# Side-chain edits in a minibinder against a fungal SMP domain-containing protein

The site on this SMP domain-containing protein from Hypocreomycetidae posed a problem of mixed chemistry. Its largely helical surface placed aromatic and aliphatic side chains beside charged ones, so a partner had to cover nonpolar groups while accommodating their polar neighbours.

Target sequence: MERDIPQKDELQARAMEGRPITQSEASTIAANESDMTGRGPIKGGTAATAQSIHDRQQHFLEKAGDIARKPIDEITKKDAAEVQSAEEHL

Starting 65-residue minibinder: PKFETKQDILKFIKQILKGGGKSADEARKTLKKLKKEVEEIEDEETKDILNIFIRIANRIIKLLA

Co-folded model of the target and the binder:
């Protein structure tokens, strides 16, 4: 195959470095796994890992964005805790 | 007081989240300048809070690069 599919460990290392795993990449891996299996993506496999990492990264960006769009005087301790929690799950 | 530094950091986070206007390299240069401003702050509580936002901004830059 001419496709260059990253391994699960490679994806986890990229996530630990703070580098993005895109939705397009996750979808491509899932399609390739489905082609290889003839059934669907591998349960607990590379595609599932990529999708989980992408979802967590998007959640963090969404929480950071929610706070950044607030007036400064409306930013609360709860808001800060939510962004820190999302950061810790990355 | 360093109220201007806090405002500059939050404005910077808003700007990089929009994804327009600056390259990752330009964003990193701006963040480095803001970090230096934070390091000059004498109030440790304020400094600690603003360093959290600096860390968050750095993570955002990496994710959007």

All structures and outcomes described here were predicted by computation, and none was measured experimentally. Each step edited the template, meaning the best binder so far, and was compared with it.

## Helix 1 and the polar contacts of helix 3

Following Lys14Asp in step 1, the target was predicted to be bound better than by the starting design. Lys14, in binder helix 1, had rested against target Ala68 and hydrogen-bonded to its backbone, whereas aspartate only grazed Ala68 and Arg69. Binder Lys6 and Ile13 gained contacts with target Ile72 and Ala68, respectively, and binder Leu10 shifted from target Ile72 to Ile75. This repacking, or a negative charge near Arg69, may have outweighed the lost bond. The edit entered the template.

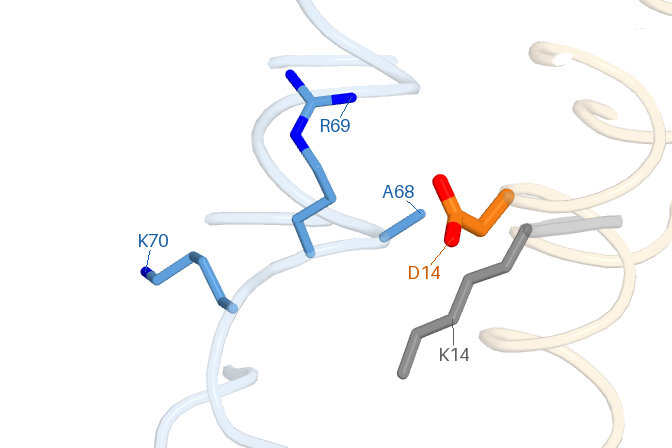
Lys14Asp is shown with the old side chain in gray, the new one in orange, and target Ala68, Arg69 and Lys70 in blue. Here and below, any dashes link polar atoms that lie close in one sampled model; only those that persist from model to model count as bonds in the text.

In step 2, Asp14Ala, Arg59Ser and Ala65Arg together greatly weakened predicted binding. Ser59, in binder helix 3, replaced a salt bridge to target Glu87 with a hydrogen bond and no longer reached target Leu90. Ala14 lost the marginal contact with target Arg69, and the binder's terminal Arg65 found no steady partner. No single edit could be blamed, and all were discarded.

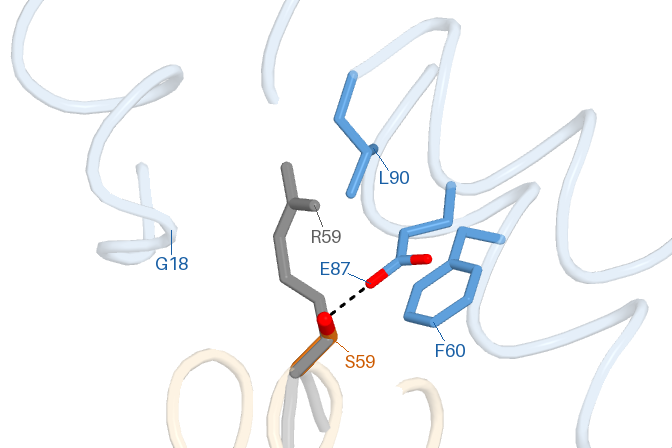
Arg59Ser is shown with target Gly18, Phe60, Glu87 and Leu90.

The main finding for Arg55Asn, step 3, was that it weakened the modelled interaction. Arg55 in helix 3 had formed a salt bridge with target Glu87, which the shorter, neutral asparagine scarcely reached. A new backbone hydrogen bond between binder Leu63 and target Gly18 apparently did not compensate, and arginine was retained.

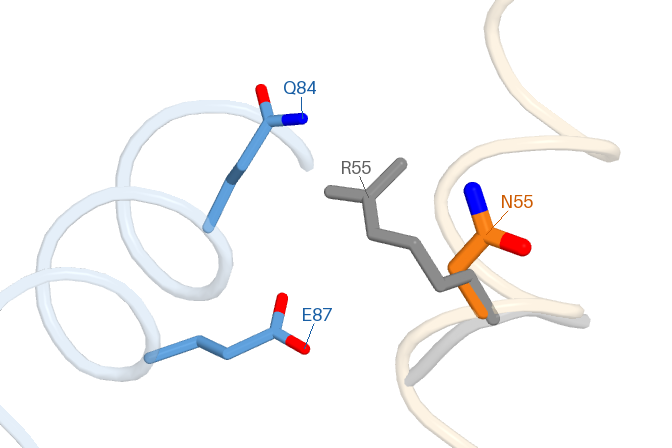
Arg55Asn is shown with target Gln84 and Glu87.

Leu17Val, step 4, was expected to weaken binding. Leucine had extended from helix 1 to target Leu61 and Ala64, while valine met Gly65 instead. The shorter side chain probably covered this nonpolar patch less well, even though binder Ile13 picked up target Ala64. Leu17 stayed.

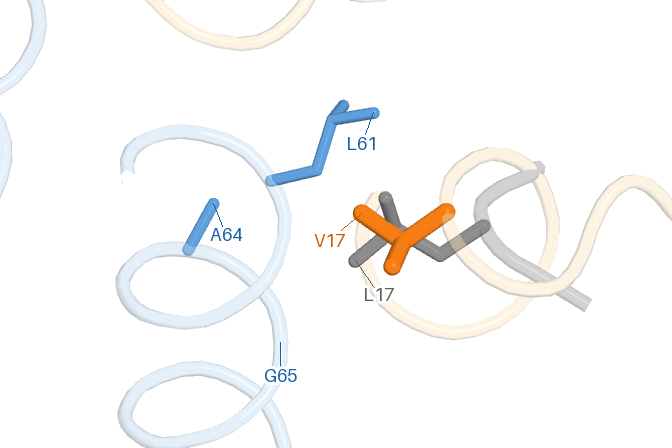
Leu17Val is shown with target Leu61, Ala64 and Gly65.

## The ends of the binder and the face of helix 3

Following Leu64Lys in step 5, the target was predicted to be bound better than by the template. Leu64, at the end of helix 3, had only brushed target Leu61, and lysine made no stable contact, so the contacts did not explain the gain. A charged side chain may simply have suited a peripheral position. The edit was carried forward with Asp14.

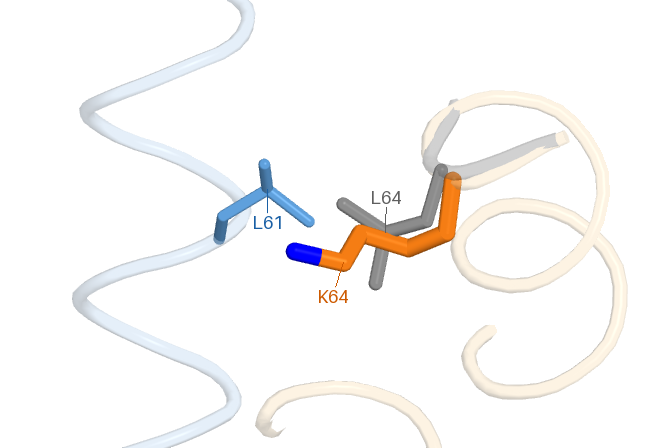
Leu64Lys is shown with target Leu61.

In step 6, Phe3Tyr left computed binding essentially unchanged. Both rings lay against target Ile72 from the start of helix 1, and the added hydroxyl made no evident contribution. The edit was not adopted.

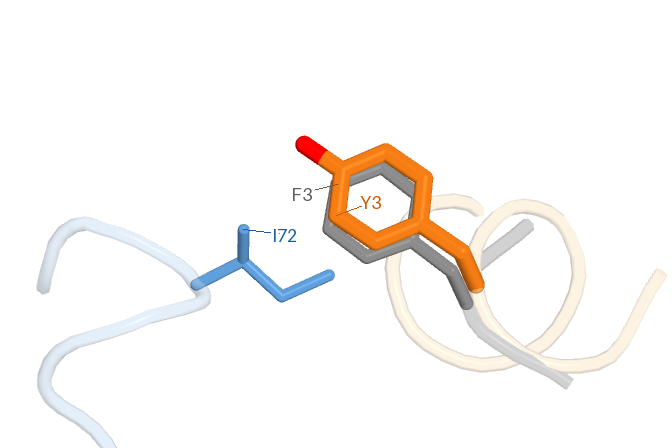
Phe3Tyr is shown with target Ile72.

The point to note about Arg59Asn, step 7, was that it sharply weakened the predicted interaction. Asparagine still contacted target Phe60 and Glu87, but a hydrogen bond replaced the salt bridge, and binder Arg55 and Ile56 both lost their packing against Glu87. Poorer enclosure of that glutamate may have mattered, in addition to any effect of charge. The template kept Arg59.

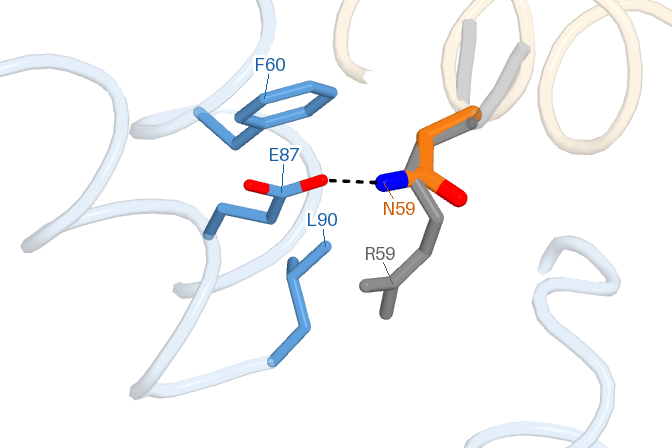
Arg59Asn is shown with target Phe60, Glu87 and Leu90.

Ile56Val, step 8, was expected to leave binding about as it was. Valine preserved the nonpolar contacts with target Phe60 and Val83 but gave up Glu87. New packing of binder Ile49 against target Ala80, and of binder Phe53 against target Val83, may have balanced the loss. The template was unchanged.

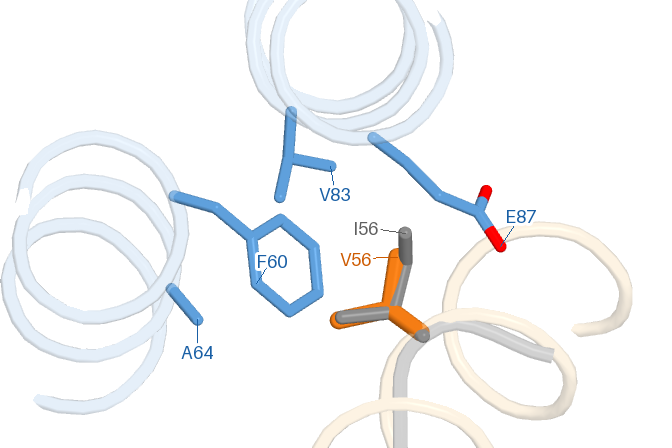
Ile56Val is shown with target Phe60, Ala64, Val83 and Glu87.

Following Phe3Val in step 9, the target was predicted to be bound about as well as by the template. Valine kept only a glancing contact with target Ile72, suggesting that the ring's fuller packing had contributed little. Phe3 remained.

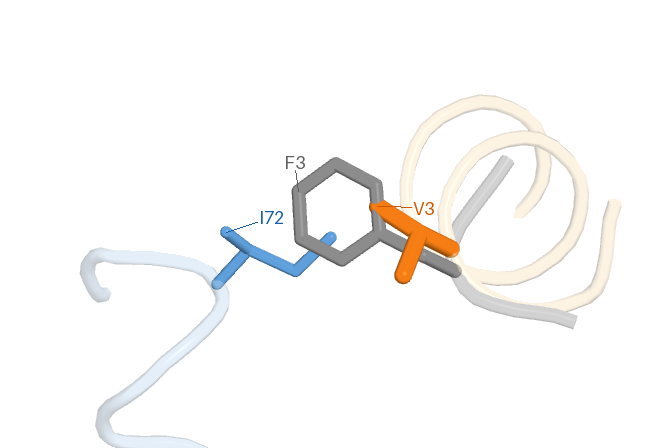
Phe3Val is shown with target Ile72.

In step 10, Gln7Arg, Ile13Met and Arg59Ser left modelled binding roughly unchanged. In helix 1, Arg7 largely withdrew from target Ile72, while Met13 maintained contact with target Ala68. Ser59 again exchanged the salt bridge to target Glu87 for a hydrogen bond. Elsewhere, binder Lys6 bonded to the backbone of target Ile72, and binder Ile60 and Lys62 reached target Ala64 and Gly18, respectively. Arg59 thus appeared replaceable in some combinations, although these edits were not kept.

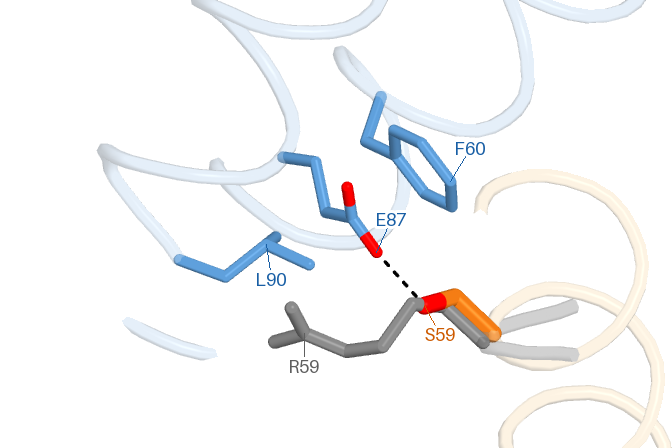
Arg59Ser is shown with target Phe60, Glu87 and Leu90.

## The nonpolar contacts and their borders

The main finding for Phe53Leu, step 11, was that it weakened the computed interaction. The ring of Phe53 had projected from helix 3 onto target Ile67, Ile75 and Ala80, whereas leucine only skimmed Ile67. Binder Arg55 and Ile56 also lost packing against target Glu87. Leucine probably lacked the breadth to span this patch, and Phe53 was retained.

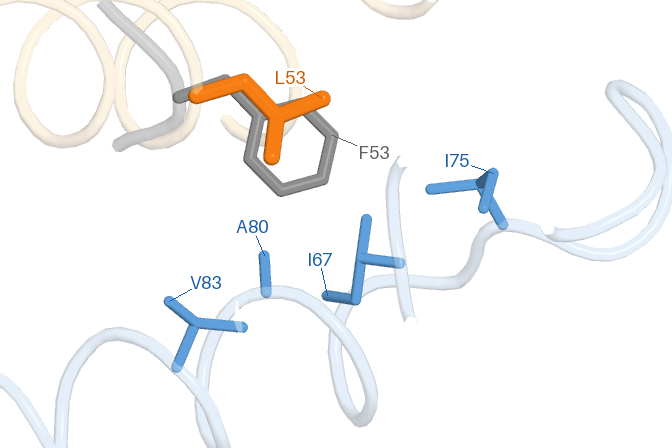
Phe53Leu is shown with target Ile67, Ile75, Ala80 and Val83.

Leu63Phe, step 12, was expected to weaken binding severely. Near the end of helix 3, phenylalanine kept leucine's contacts with target Gln57, Phe60 and Leu61 and added Gly18 and Leu90. The contacts alone did not account for the decline, though the rigid ring may have crowded the site. Leu63 stayed.

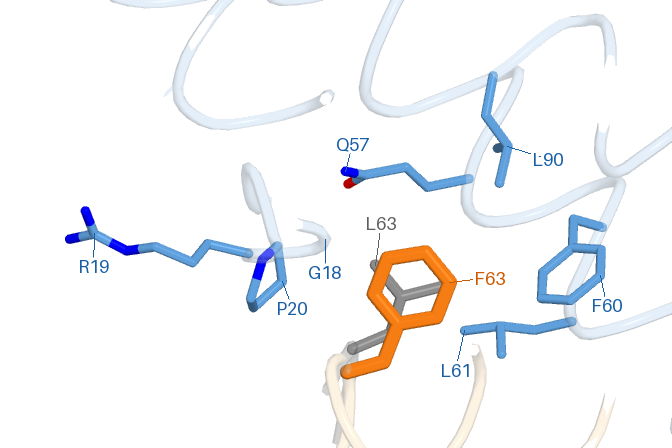
Leu63Phe is shown with target residues including Gly18, Gln57, Phe60, Leu61 and Leu90.

Following Leu10Ile, Ile56Val and Arg59Thr in step 13, the target was predicted to be bound better than by the template. Ile10 in helix 1 added target Ile72 to leucine's contacts with Ala68 and Ile75. Val56 held target Phe60 and Val83 but released Glu87, while Thr59 lay against target Phe60 and Glu87, with a hydrogen bond in place of the salt bridge. Binder Lys6 gained a bond to the backbone of target Ile72, binder Phe53 reached target Val83, and binder Ile13 left target Ala68.

Because Ile56Val alone had been neutral, the gain probably arose from the other edits or from the combination. Threonine, with both a methyl and a hydroxyl group, plausibly suited a position between a ring and a carboxylate. All three edits entered the template.

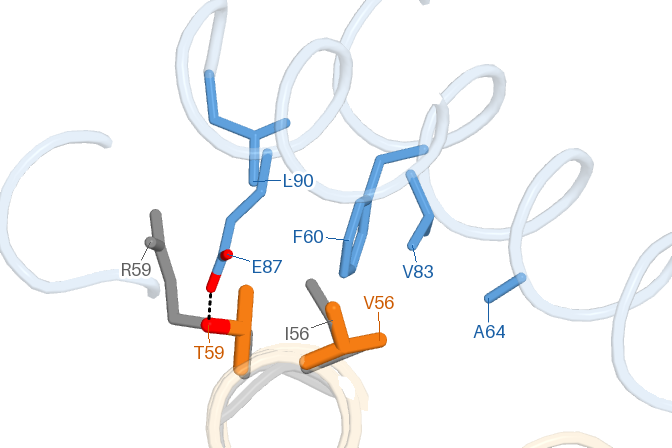
Ile56Val and Arg59Thr are shown with target Phe60, Ala64, Val83, Glu87 and Leu90.

In step 14, Ile52Trp greatly weakened predicted binding. Isoleucine in helix 3 had sat against target Ala80 and Gln84, whereas tryptophan met Ala80 and Val83. Binder Lys6 lost its hydrogen bonds to the backbone of target Ile72 and Ile75, suggesting that the bulky indole disturbed the fit as far away as helix 1. The edit was discarded.

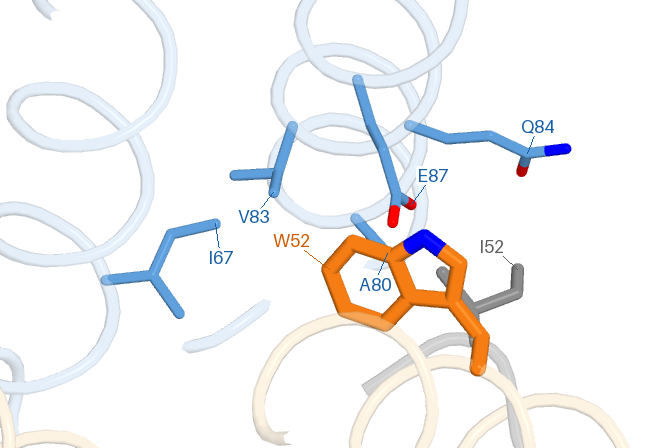
Ile52Trp is shown with target Ile67, Ala80, Val83, Gln84 and Glu87.

The point to note about Glu45Trp, Phe53Ile and Ala65Leu, step 15, was that together they severely weakened the modelled interaction. In the template, Phe53 had covered target Ile67, Ile75, Ala80 and Val83, while binder Glu45 and Ala65 had only grazed target Lys77 and Pro20, respectively. The edited binder could not be placed reliably, so its contacts were unknown. Loss of the ring was a plausible but unisolated cause, and the template stood.

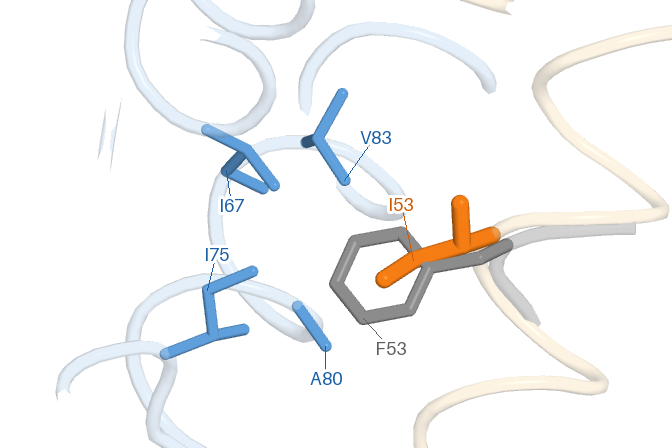
Phe53Ile is shown with target Ile67, Ile75, Ala80 and Val83.

Gln7Leu, Val56Leu and Lys62Tyr, step 16, were expected to weaken binding greatly. Binder Gln7 had contacted target Ile72, binder Val56 had met target Phe60 and Val83, and binder Lys62 had rested on target Gly18. The new complex was too uncertain for its contacts to explain the loss or implicate any one edit. None was kept.

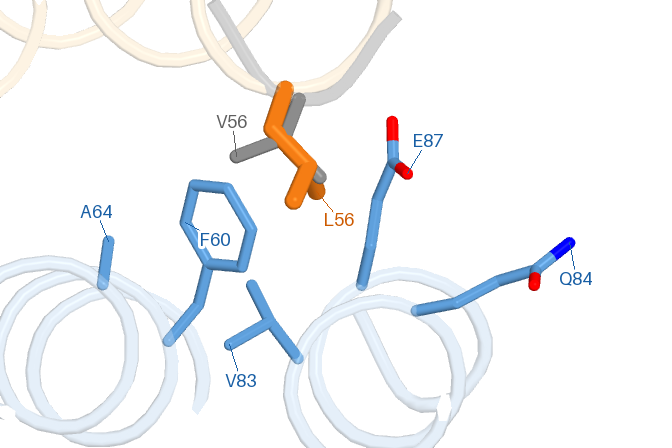
Val56Leu is shown with target Phe60, Ala64, Val83, Gln84 and Glu87.

## The surface around target Ala80

Following Ile52Thr in step 17, the target was predicted to be bound about as well as by the template. Threonine kept the contact with target Ala80 and lost Gln84. Set beside the tryptophan result, this suggested that compact size mattered more here than strict hydrophobicity. Ile52 remained.

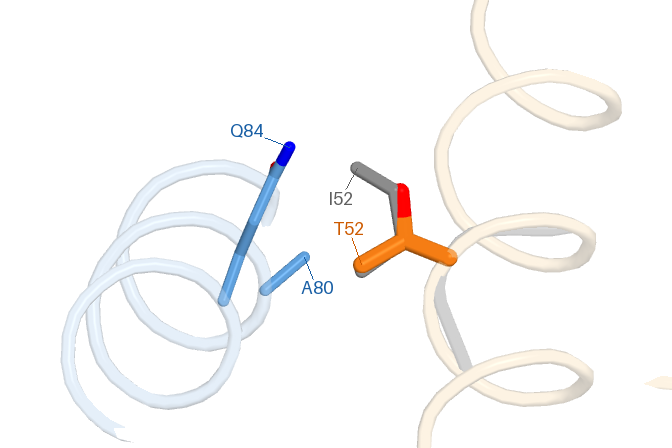
Ile52Thr is shown with target Ala80 and Gln84.

In step 18, Ile49Trp left computed binding essentially unchanged. Isoleucine in helix 3 had contacted target Lys77, and tryptophan extended to Thr76 and Ala80 as well. This position apparently had room for a large ring but gained little from it, and the edit was not adopted.

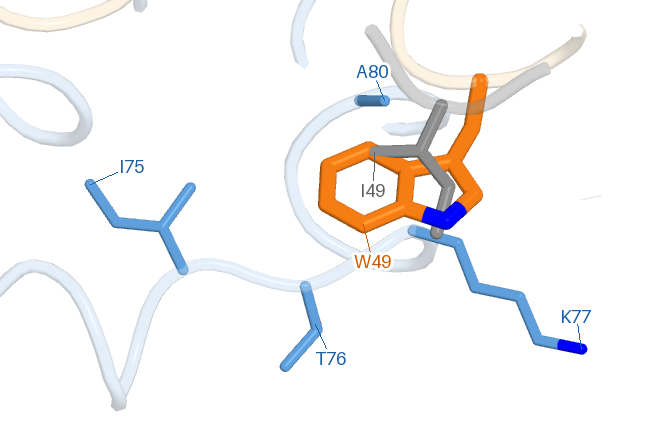
Ile49Trp is shown with target Ile75, Thr76, Lys77 and Ala80.

## The interface as a whole

The best design was the template from step 13, carrying Leu10Ile, Lys14Asp, Ile56Val, Arg59Thr and Leu64Lys. It was predicted to bind far better than the starting design, and its interface was modelled with confidence.

Final sequence: PKFETKQDIIKFIDQILKGGGKSADEARKTLKKLKKEVEEIEDEETKDILNIFIRVANTIIKLKA

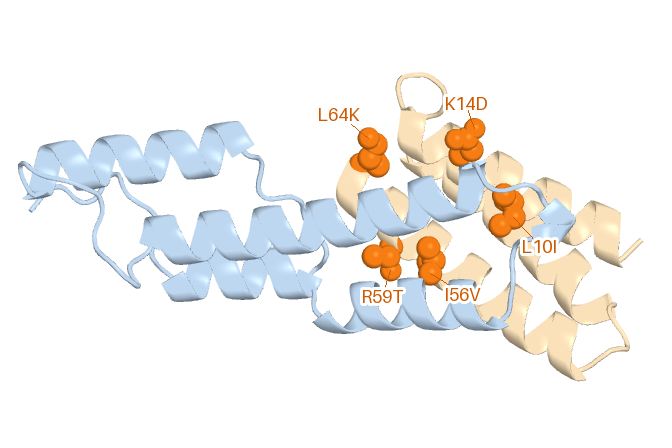
The final complex is shown with the target in pale blue, the binder in pale orange, and side chains that differ from the start as orange spheres.

The predictions favored a binder that covered the target's nonpolar surface with two helices. On binder helix 3, this meant aromatic Phe53 over target Ile67, Ile75, Ala80 and Val83, with aliphatic side chains at binder positions 56, 60 and 63 around target Phe60. On binder helix 1, it meant Ile10 against target Ala68, Ile72 and Ile75, Leu17 reaching target Leu61 and Ala64, and Lys6 bonding to the target backbone. Beside target Glu87, the favored binder carried Arg55 and Thr59, although threonine was tested only in combination. At the binder's margins, aspartate was preferred at position 14 and lysine at 64, while positions 3 and 49 tolerated the replacements tried.

The predictions disfavored smaller side chains at binder positions 17 and 53, asparagine at 55 or 59, and bulky aromatic rings at 52 or 63. Overall, they favored side chains sized to each patch over those that simply touched more of the target.